The target is a nucleotide kinase. Its binding site is a mostly helical surface on which aromatic and aliphatic side chains lie among charged ones, many of them basic.

The target's sequence is: MIEITEKDLQEVHLEDEYTAMLESQGEEATKAFYICNAFKYLHRQKRKGGIDDIKKAKWCLEKYLEIEKR

The starting binder, a four-helix minibinder of 81 residues, is: QKALSILAKAMLKALDAEEAAGGGSDDEKFEAFIDTFVEELKKSFPNFSKKEIEDLLREIFSDPDMTLTEAIYEILAFLNP

Here is the predicted structure of the unmutated complex.
Amino acid sequence: MIEITEKDLQEVHLEDEYTAMLESQGEEATKAFYICNAFKYLHRQKRKGGIDDIKKAKWCLEKYLEIEKR
Amino acid sequence: QKALSILAKAMLKALDAEEAAGGGSDDEKFEAFIDTFVEELKKSFPNFSKKEIEDLLREIFSDPDMTLTEAIYEILAFLNP
């Protein structure tokens, strides 16, 4: 039995947020949102989440590139 | 936006390097991020020196007075002069 963590639940919510934004705002606005958020998570003063900020930034960049591929 | 896609890919590789350094201090992790980001951008933008790329990335990601808006403007201006 794989234990479901609070982090796993947060990732489900992030995927729902991504889908909702793509459907409501379109591809270009969604790309801009995620590249800007990646910069936010990577700014040194704003890395208060440590490894979680790295993972959030990677998720944002992956979504940006996913849209670019479409 | 080919330049932004190159940027995003370079950032992902730099973040992988930062994660690999995960047992180090915050400074060691940040240096791993910067070093890898510079190397990846140098591959895609060979006309810029590593010093030019490093100076830009440090201005954007380690200056405590840099706002998010300034950071985005600076890197977009660098990549699309």
């Amino acid at each position: 039995m794989i234990e479901i963590t609070e982090k796993d639940l947060q990732e489900v919510h992030l995927e729902d947020e991504y889908t909702a934004m793509l459907e409501s705002q379109g591809e270009e606005a969604t790309k801009a949102f995620y590249i800007c958020n990646a910069f936010k998570y990577l700014h040194r003063q704003k890395r208060k989440g440590g490894i979680d900020d790295i993972k959030k930034a990677k998720w944002c960049l992956e979504k940006y590139l996913e849209i670019e591929k479409r | 936006q080919k330049a932004l896609s190159i940027l995003a890919k370079a950032m992902l590789k730099a973040l992988d390097a930062e994660e690999a350094a995960g047992g180090g201090s915050d400074d060691e992790k940040f240096e791993a991020f910067i070093d890898t980001f510079v190397e990846e951008l140098k591959k895609s933008f060979p006309n810029f020196s590593k010093k030019e790329i490093e100076d830009l990335l440090r201005e954007i990601f380690s200056d405590p007075d840099m706002t998010l808006t300034e950071a985005i403007y600076e890197i977009l201006a660098f990549l699309n002069p």

On the target, Phe39, Leu42, Ile54, Leu61, Tyr64 and Leu65 offer nonpolar surface, Arg44, Arg47 and Lys58 supply positive charge, and His43 sits in a loop between helices. Every structure and every effect on binding described here comes from computation, not experiment. Each trial mutates the best design so far, the incumbent, and is judged against it.

Trial 1 makes S5Y and L15Y in helix 1, and the prediction is that binding is sharply down. In the incumbent, Ser5 hydrogen-bonds to the target's Glu68, while Leu15 nestles among target residues Leu42, Ile54, Ala57 and Lys58. Tyrosine may be too large and polar for that niche, but the variant cannot be placed reliably, and either mutation could be responsible.

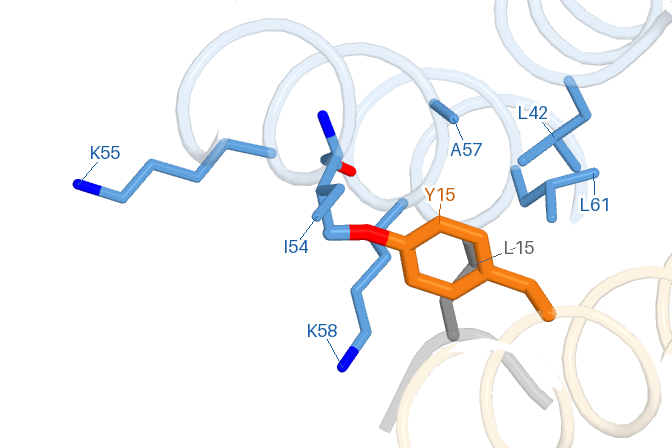
L15Y, with the old side chain in gray, the new one in orange, and target residues including Leu42, Ile54, Ala57 and Lys58 in blue. These views use one predicted model apiece and draw its polar contacts as dashes; the text goes by what most predictions agree on, which may be fewer bonds.

In trial 2, D27W and M66H seem, by computation, highly unfavorable to binding. Binder Asp27, in helix 2, forms a salt bridge with target Arg44, and the backbone of the binder's loop residue Met66 hydrogen-bonds to target His43. Tryptophan cannot replace the charge pairing, which may help explain why no dependable complex emerges.

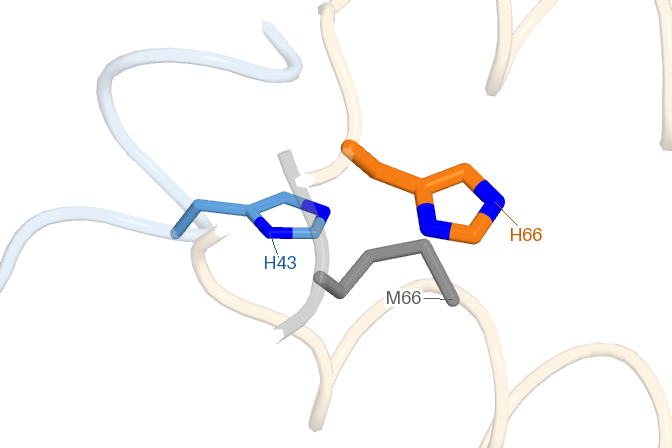
M66H beside the target's His43.

With F61Y and I75V, in trial 3, predicted binding weakens. The binder's Phe61, in helix 3, lies against target Phe39 and Leu42 and shares a main-chain hydrogen bond with Arg44. Binder Ile75, in helix 4, also meets Phe39. An added hydroxyl and a shortened side chain could each disturb this nonpolar cluster, though the variant's position is uncertain.

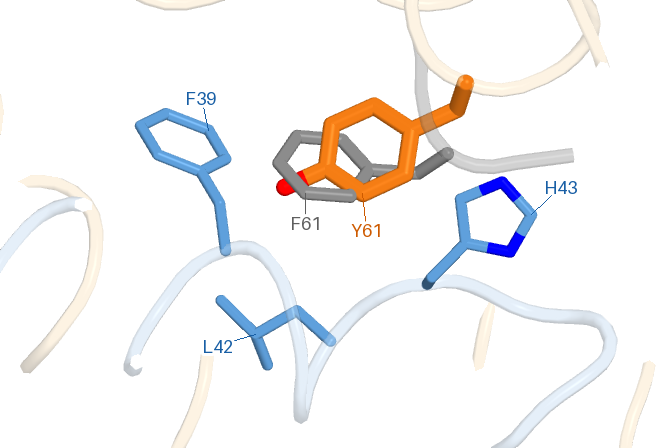
F61Y with the target's Phe39, Leu42 and His43.

Bearing L4K and L68G, the binder of trial 4 is predicted to bind more strongly, and it becomes the incumbent. Leu4 in helix 1 rests on target Tyr64, whereas lysine only grazes Tyr64 and Ile35. Leu68 in helix 4 covers target Phe39 and Lys40, whereas glycine just brushes Cys36 and Phe39. The binder's Met66 also loses its hydrogen bond to target His43. These thinner contacts do not explain the gain.

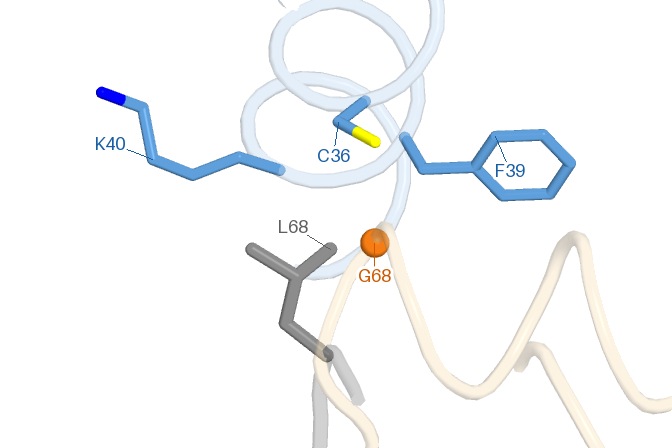
L68G near the target's Cys36, Phe39 and Lys40.

Trial 5 combines K4L, L12W, F33A and F61H, and affinity is estimated to be far lower than the incumbent's. The binder's Leu12 fits against target Lys58, Leu61 and Glu62, and its Phe33 and Phe61 both touch target Leu42. With no trustworthy structure for the variant, crowding at position 12 and lost nonpolar cover over Leu42 are only plausible causes.

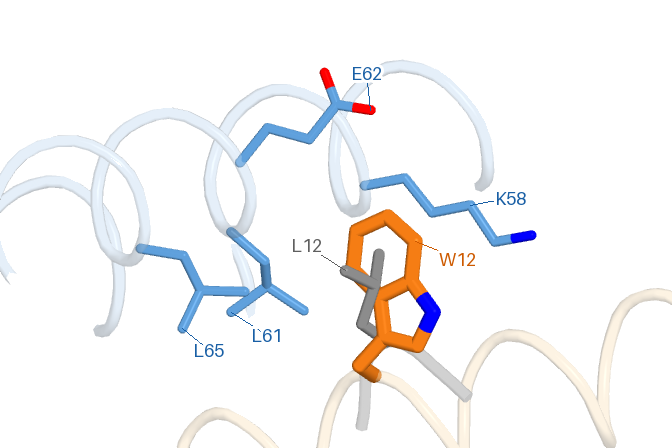
L12W among the target's Lys58, Leu61, Glu62 and Leu65.

In trial 6, modelled binding by the T67S variant resembles that of the incumbent, which stays. Neither threonine nor serine at this loop position keeps steady contact with the target, so the missing methyl group probably matters little.

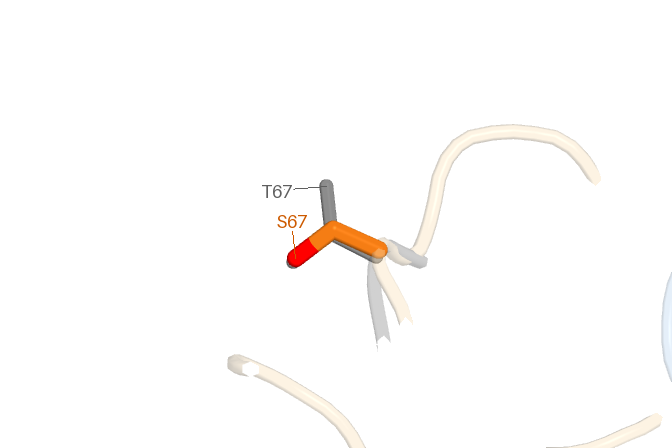
T67S, with no target residue near enough to be drawn.

For L12I and L15Y, in trial 7, the computed call is that binding is steeply down. The two helix 1 leucines normally flank target Lys58, and the variant finds no convincing placement. Tyr15 has now appeared in two large losses, which casts suspicion on it without isolating it.

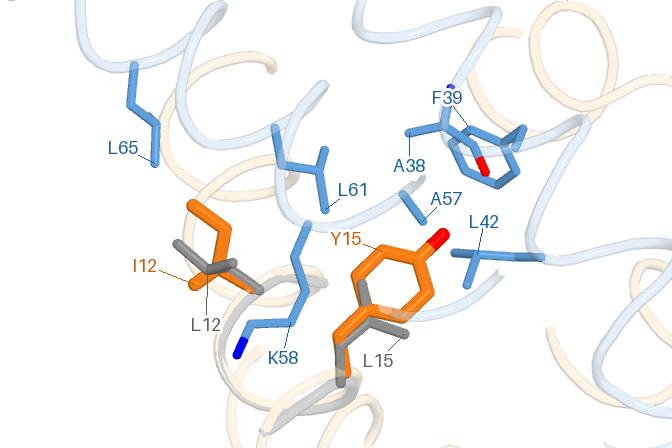
L15Y and L12I laid onto the earlier design's pose, with target residues including Leu42, Ala57, Lys58 and Leu61.

Trial 8 introduces S62G and M66L, which appear inconsequential for predicted binding and are not kept. Binder position 62, in helix 3, has no lasting contact as serine or glycine. Leu66 regains the backbone hydrogen bond to target His43, and binder Glu19 gains packing against target Lys58, evidently without net benefit.

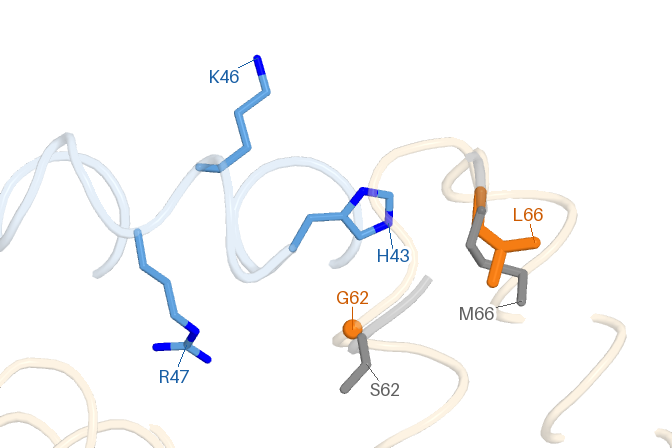
M66L and S62G with the target's His43, Lys46 and Arg47.

With A8L and L15E, in trial 9, modelled binding weakens greatly. The binder's small Ala8 sits against target Tyr64 and Leu65, where leucine may not fit. Glutamate at position 15 would bring a charge into a largely nonpolar niche, a cost that the target's nearby Lys58 may not repay. No reliable geometry is available to test either idea.

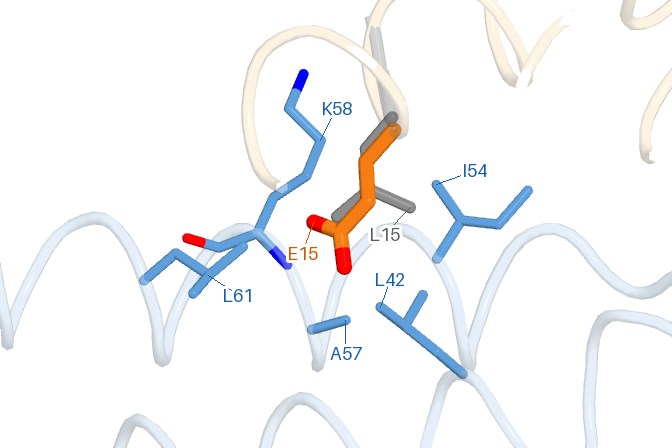
L15E laid onto the earlier design's pose, amid the target's Leu42, Ile54, Ala57, Lys58 and Leu61.

Carrying Q1S, E19I, S62D and A71S, the binder of trial 10 is expected to bind more strongly, and all four mutations are carried forward. Ile19 gives up glutamate's salt bridge to target Lys58 but offers a nonpolar partner to target Ile51 and Ile54. Binder Asp62 makes a new salt bridge with target Arg44. In helix 4, Ser71 keeps alanine's contact with target Phe39 and adds a hydrogen bond to His43, while the binder's Ser1 skims target Tyr64 and Glu68. Binder Phe61 also recovers its main-chain bond to Arg44. The credit cannot be assigned to any one change.

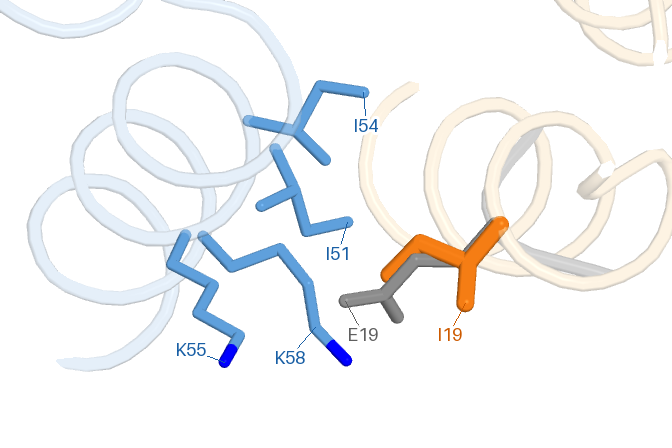
E19I with the target's Ile51, Ile54, Lys55 and Lys58.

Trial 11 brings L15K, D16N, E18L and F30Y, and estimated affinity falls far below the incumbent's, with no credible bound arrangement. The binder's Asp16 and Glu18 ordinarily pair with target Lys58 and Arg47, respectively, and its Phe30 leans on Arg44 and Arg47. Removing both acids while putting lysine in the Leu15 niche probably suits this basic surface poorly.

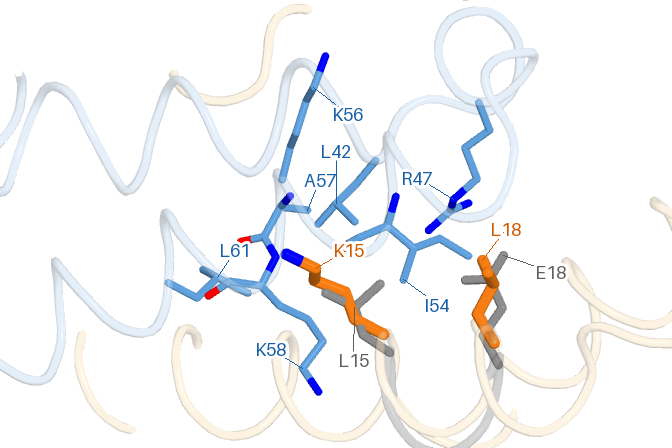
L15K and E18L laid onto the earlier design's pose, with target residues including Leu42, Arg47, Ile54 and Lys58.

In trial 12, with K4S, L12W, F61E and P64K, computed binding trails the incumbent's by a wide margin. Before mutation, binder Lys4 lies along target Ile35 and Tyr64, and binder Pro64 meets target Gln45. The new contacts cannot be established, but glutamate seems a poor substitute for a ring against target Phe39 and Leu42, and Trp12 again accompanies a large loss.

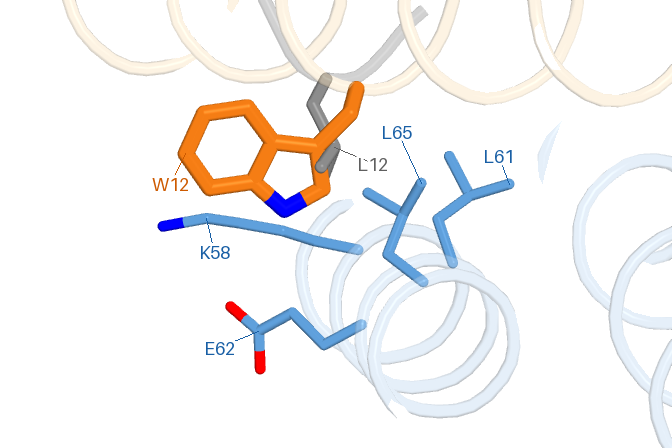
L12W beside target residues Lys58, Leu61, Glu62 and Leu65.

For F30A and F61K, in trial 13, the forecast is that binding is far down. Both mutations remove aromatic rings from around target Arg44, and lysine adds positive charge near that arginine. Lost packing and repulsion are reasonable inferences, although the variant's binding mode is unresolved.

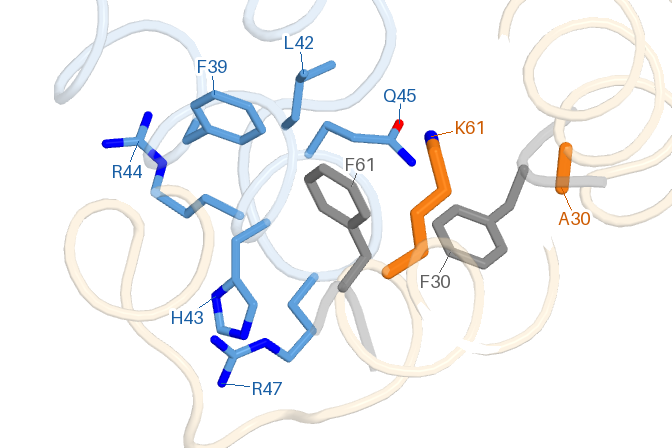
F61K and F30A with target residues including Phe39, Leu42, Arg44 and Arg47.

Placed in the incumbent in trial 14, L12I and D26N seem favorable to predicted binding, and both are retained. Ile12 touches the same target residues as leucine: Lys58, Leu61 and Glu62. Asn26, in helix 2, just reaches target Arg47, where aspartate has no stable contact. The backbone of binder Asp62 gains a hydrogen bond to target Gln45, while binder Ser71 loses its bond to His43. The source of the gain is unclear, but tolerance of Ile12 points further toward Tyr15 as the liability in trial 7.

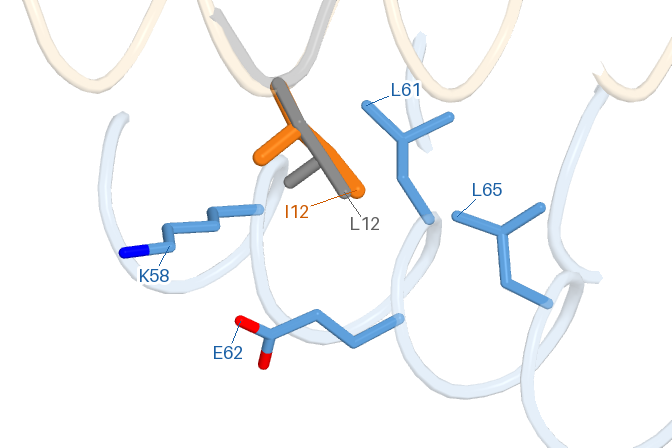
L12I with the target's Lys58, Leu61, Glu62 and Leu65.

With I72P, in trial 15, computed binding weakens. Proline preserves isoleucine's contacts with target Ile35, Cys36 and Phe39, but it lacks a backbone amide hydrogen and may strain helix 4. Elsewhere, the binder's Asp62 and Pro64 let go of target Gln45, and new contacts with Phe39 and His43 apparently do not compensate.

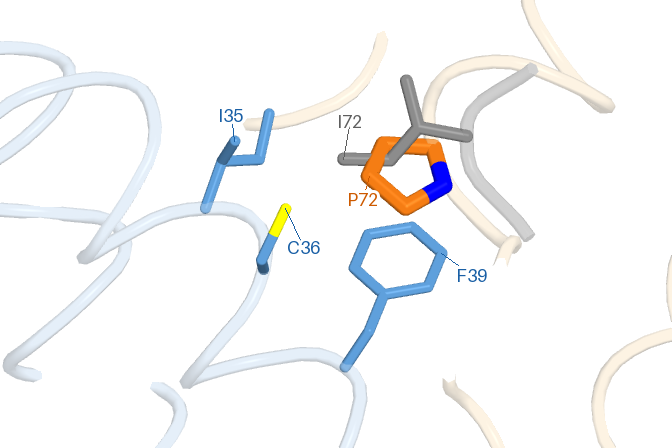
I72P against the target's Ile35, Cys36 and Phe39.

Bearing N26T, the binder of trial 16 is predicted to bind with about the same strength, so Asn26 stays. Threonine engages target Arg44, Arg47 and Lys48 more fully than asparagine does. Contacts with target Gln45 and Cys36 are lost elsewhere, however, and gains and losses may cancel.

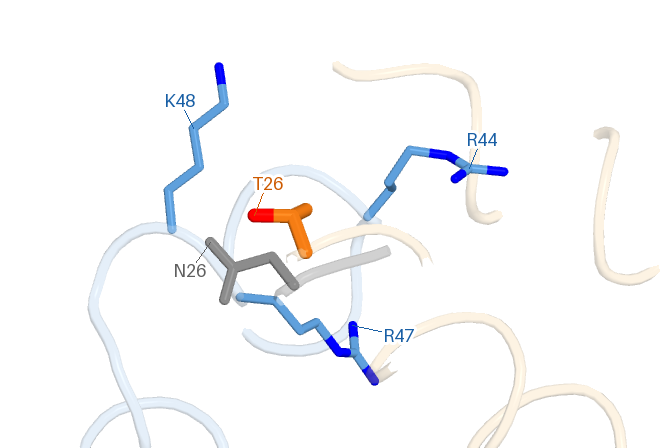
N26T with the target's Arg44, Arg47 and Lys48.

Trial 17 pairs F30L with S71D, and affinity is estimated to be much lower than the incumbent's. Leucine fails to maintain the contacts that binder Phe30 makes with target Arg44 and Arg47, suggesting that a broad, flat ring suits these arginines better. Binder Asp71 still touches target Phe39, but binder Phe61 loses its packing against His43 and its main-chain bond to Arg44.

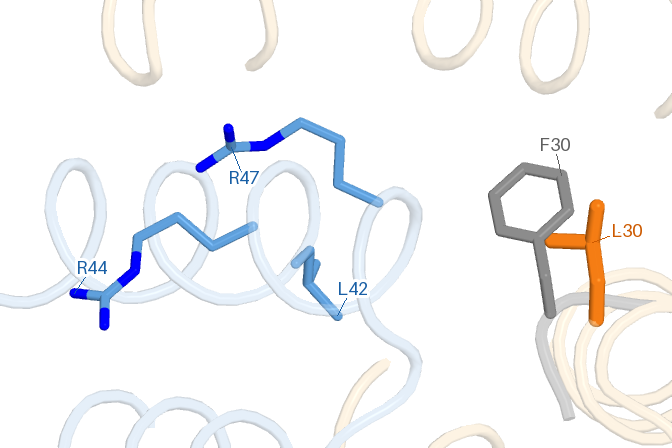
F30L near the target's Leu42, Arg44 and Arg47.

In trial 18, with F33Q and S71D, predicted binding trails the incumbent's. Gln33, in helix 2, stays against target Leu42 and adds hydrogen bonds to that residue's backbone and to Arg47, while binder Asp71 bonds to target His43. These bonds may not repay the cost of removing polar groups from water, and contacts with target Gln45 disappear. Because S71D is shared with trial 17, it could contribute to both losses.

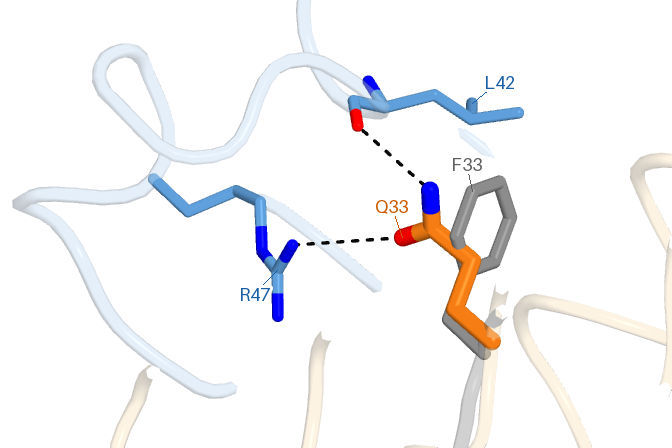
F33Q with the target's Leu42 and Arg47.

For M11A, in trial 19, the prediction is that binding is up, and the variant becomes the incumbent. Met11, in helix 1, presses against target Phe39 and Leu61, which alanine scarcely reaches. However, binder Leu7 now meets Phe39, binder Lys4 meets target Ile35, and the backbone of binder Asp63 bonds to target His43, although binder Ser71 leaves Phe39. The smaller side chain may let its neighbors settle closer.

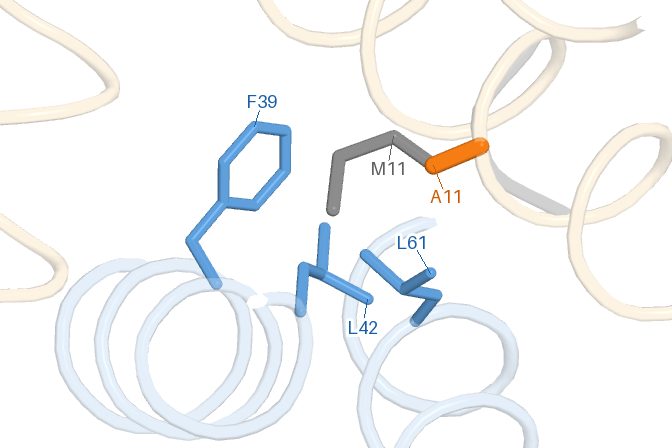
M11A with the target's Phe39, Leu42 and Leu61.

This design is the best overall, carrying Q1S, L4K, M11A, L12I, E19I, D26N, S62D, L68G and A71S. It is predicted to bind far better than the starting binder, through a confidently modelled interface.

Its sequence is: SKAKSILAKAAIKALDAEIAAGGGSNDEKFEAFIDTFVEELKKSFPNFSKKEIEDLLREIFDDPDMTGTESIYEILAFLNP

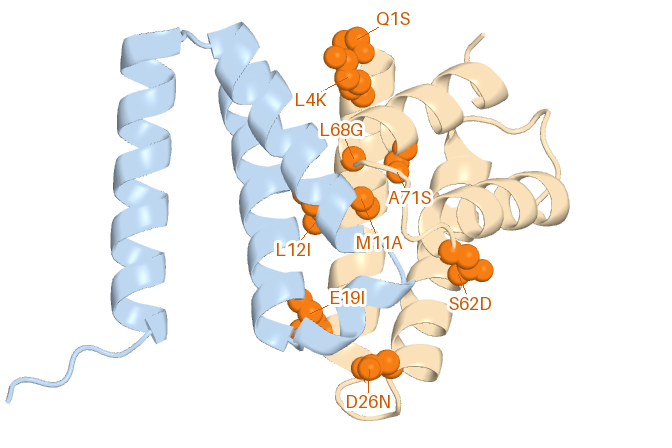
The whole final complex, with the target in pale blue, the binder in pale orange, and side chains that differ from the start as orange spheres.

Against this target, the predictions favor a helix 1 face of small and medium aliphatic side chains: Ala8 against target Tyr64 and Leu65, Ile12 against Leu61, Leu15 between Leu42 and Ile54, and Ile19 against Ile51. At binder position 11, alanine is preferred to methionine. They also favor keeping phenylalanine at binder positions 30, 33 and 61, around target Phe39, Leu42, Arg44 and Arg47, and isoleucine at positions 72 and 75 over Phe39. Around this core, the binder's acids answer the target's bases, with Asp16 facing Lys58, Glu18 facing Arg47, and Asp27, Glu31 and Asp62 facing Arg44, while the binder's backbone hydrogen-bonds to target His43, Arg44 and Gln45.

The predictions disfavor proline at binder position 72. On the weaker evidence of combined mutations, they also argue against added bulk at positions 8 and 12, tyrosine or a charge at 15, aspartate at 71, loss of the acids at 16, 18 and 27, and smaller or more polar replacements for the three phenylalanines.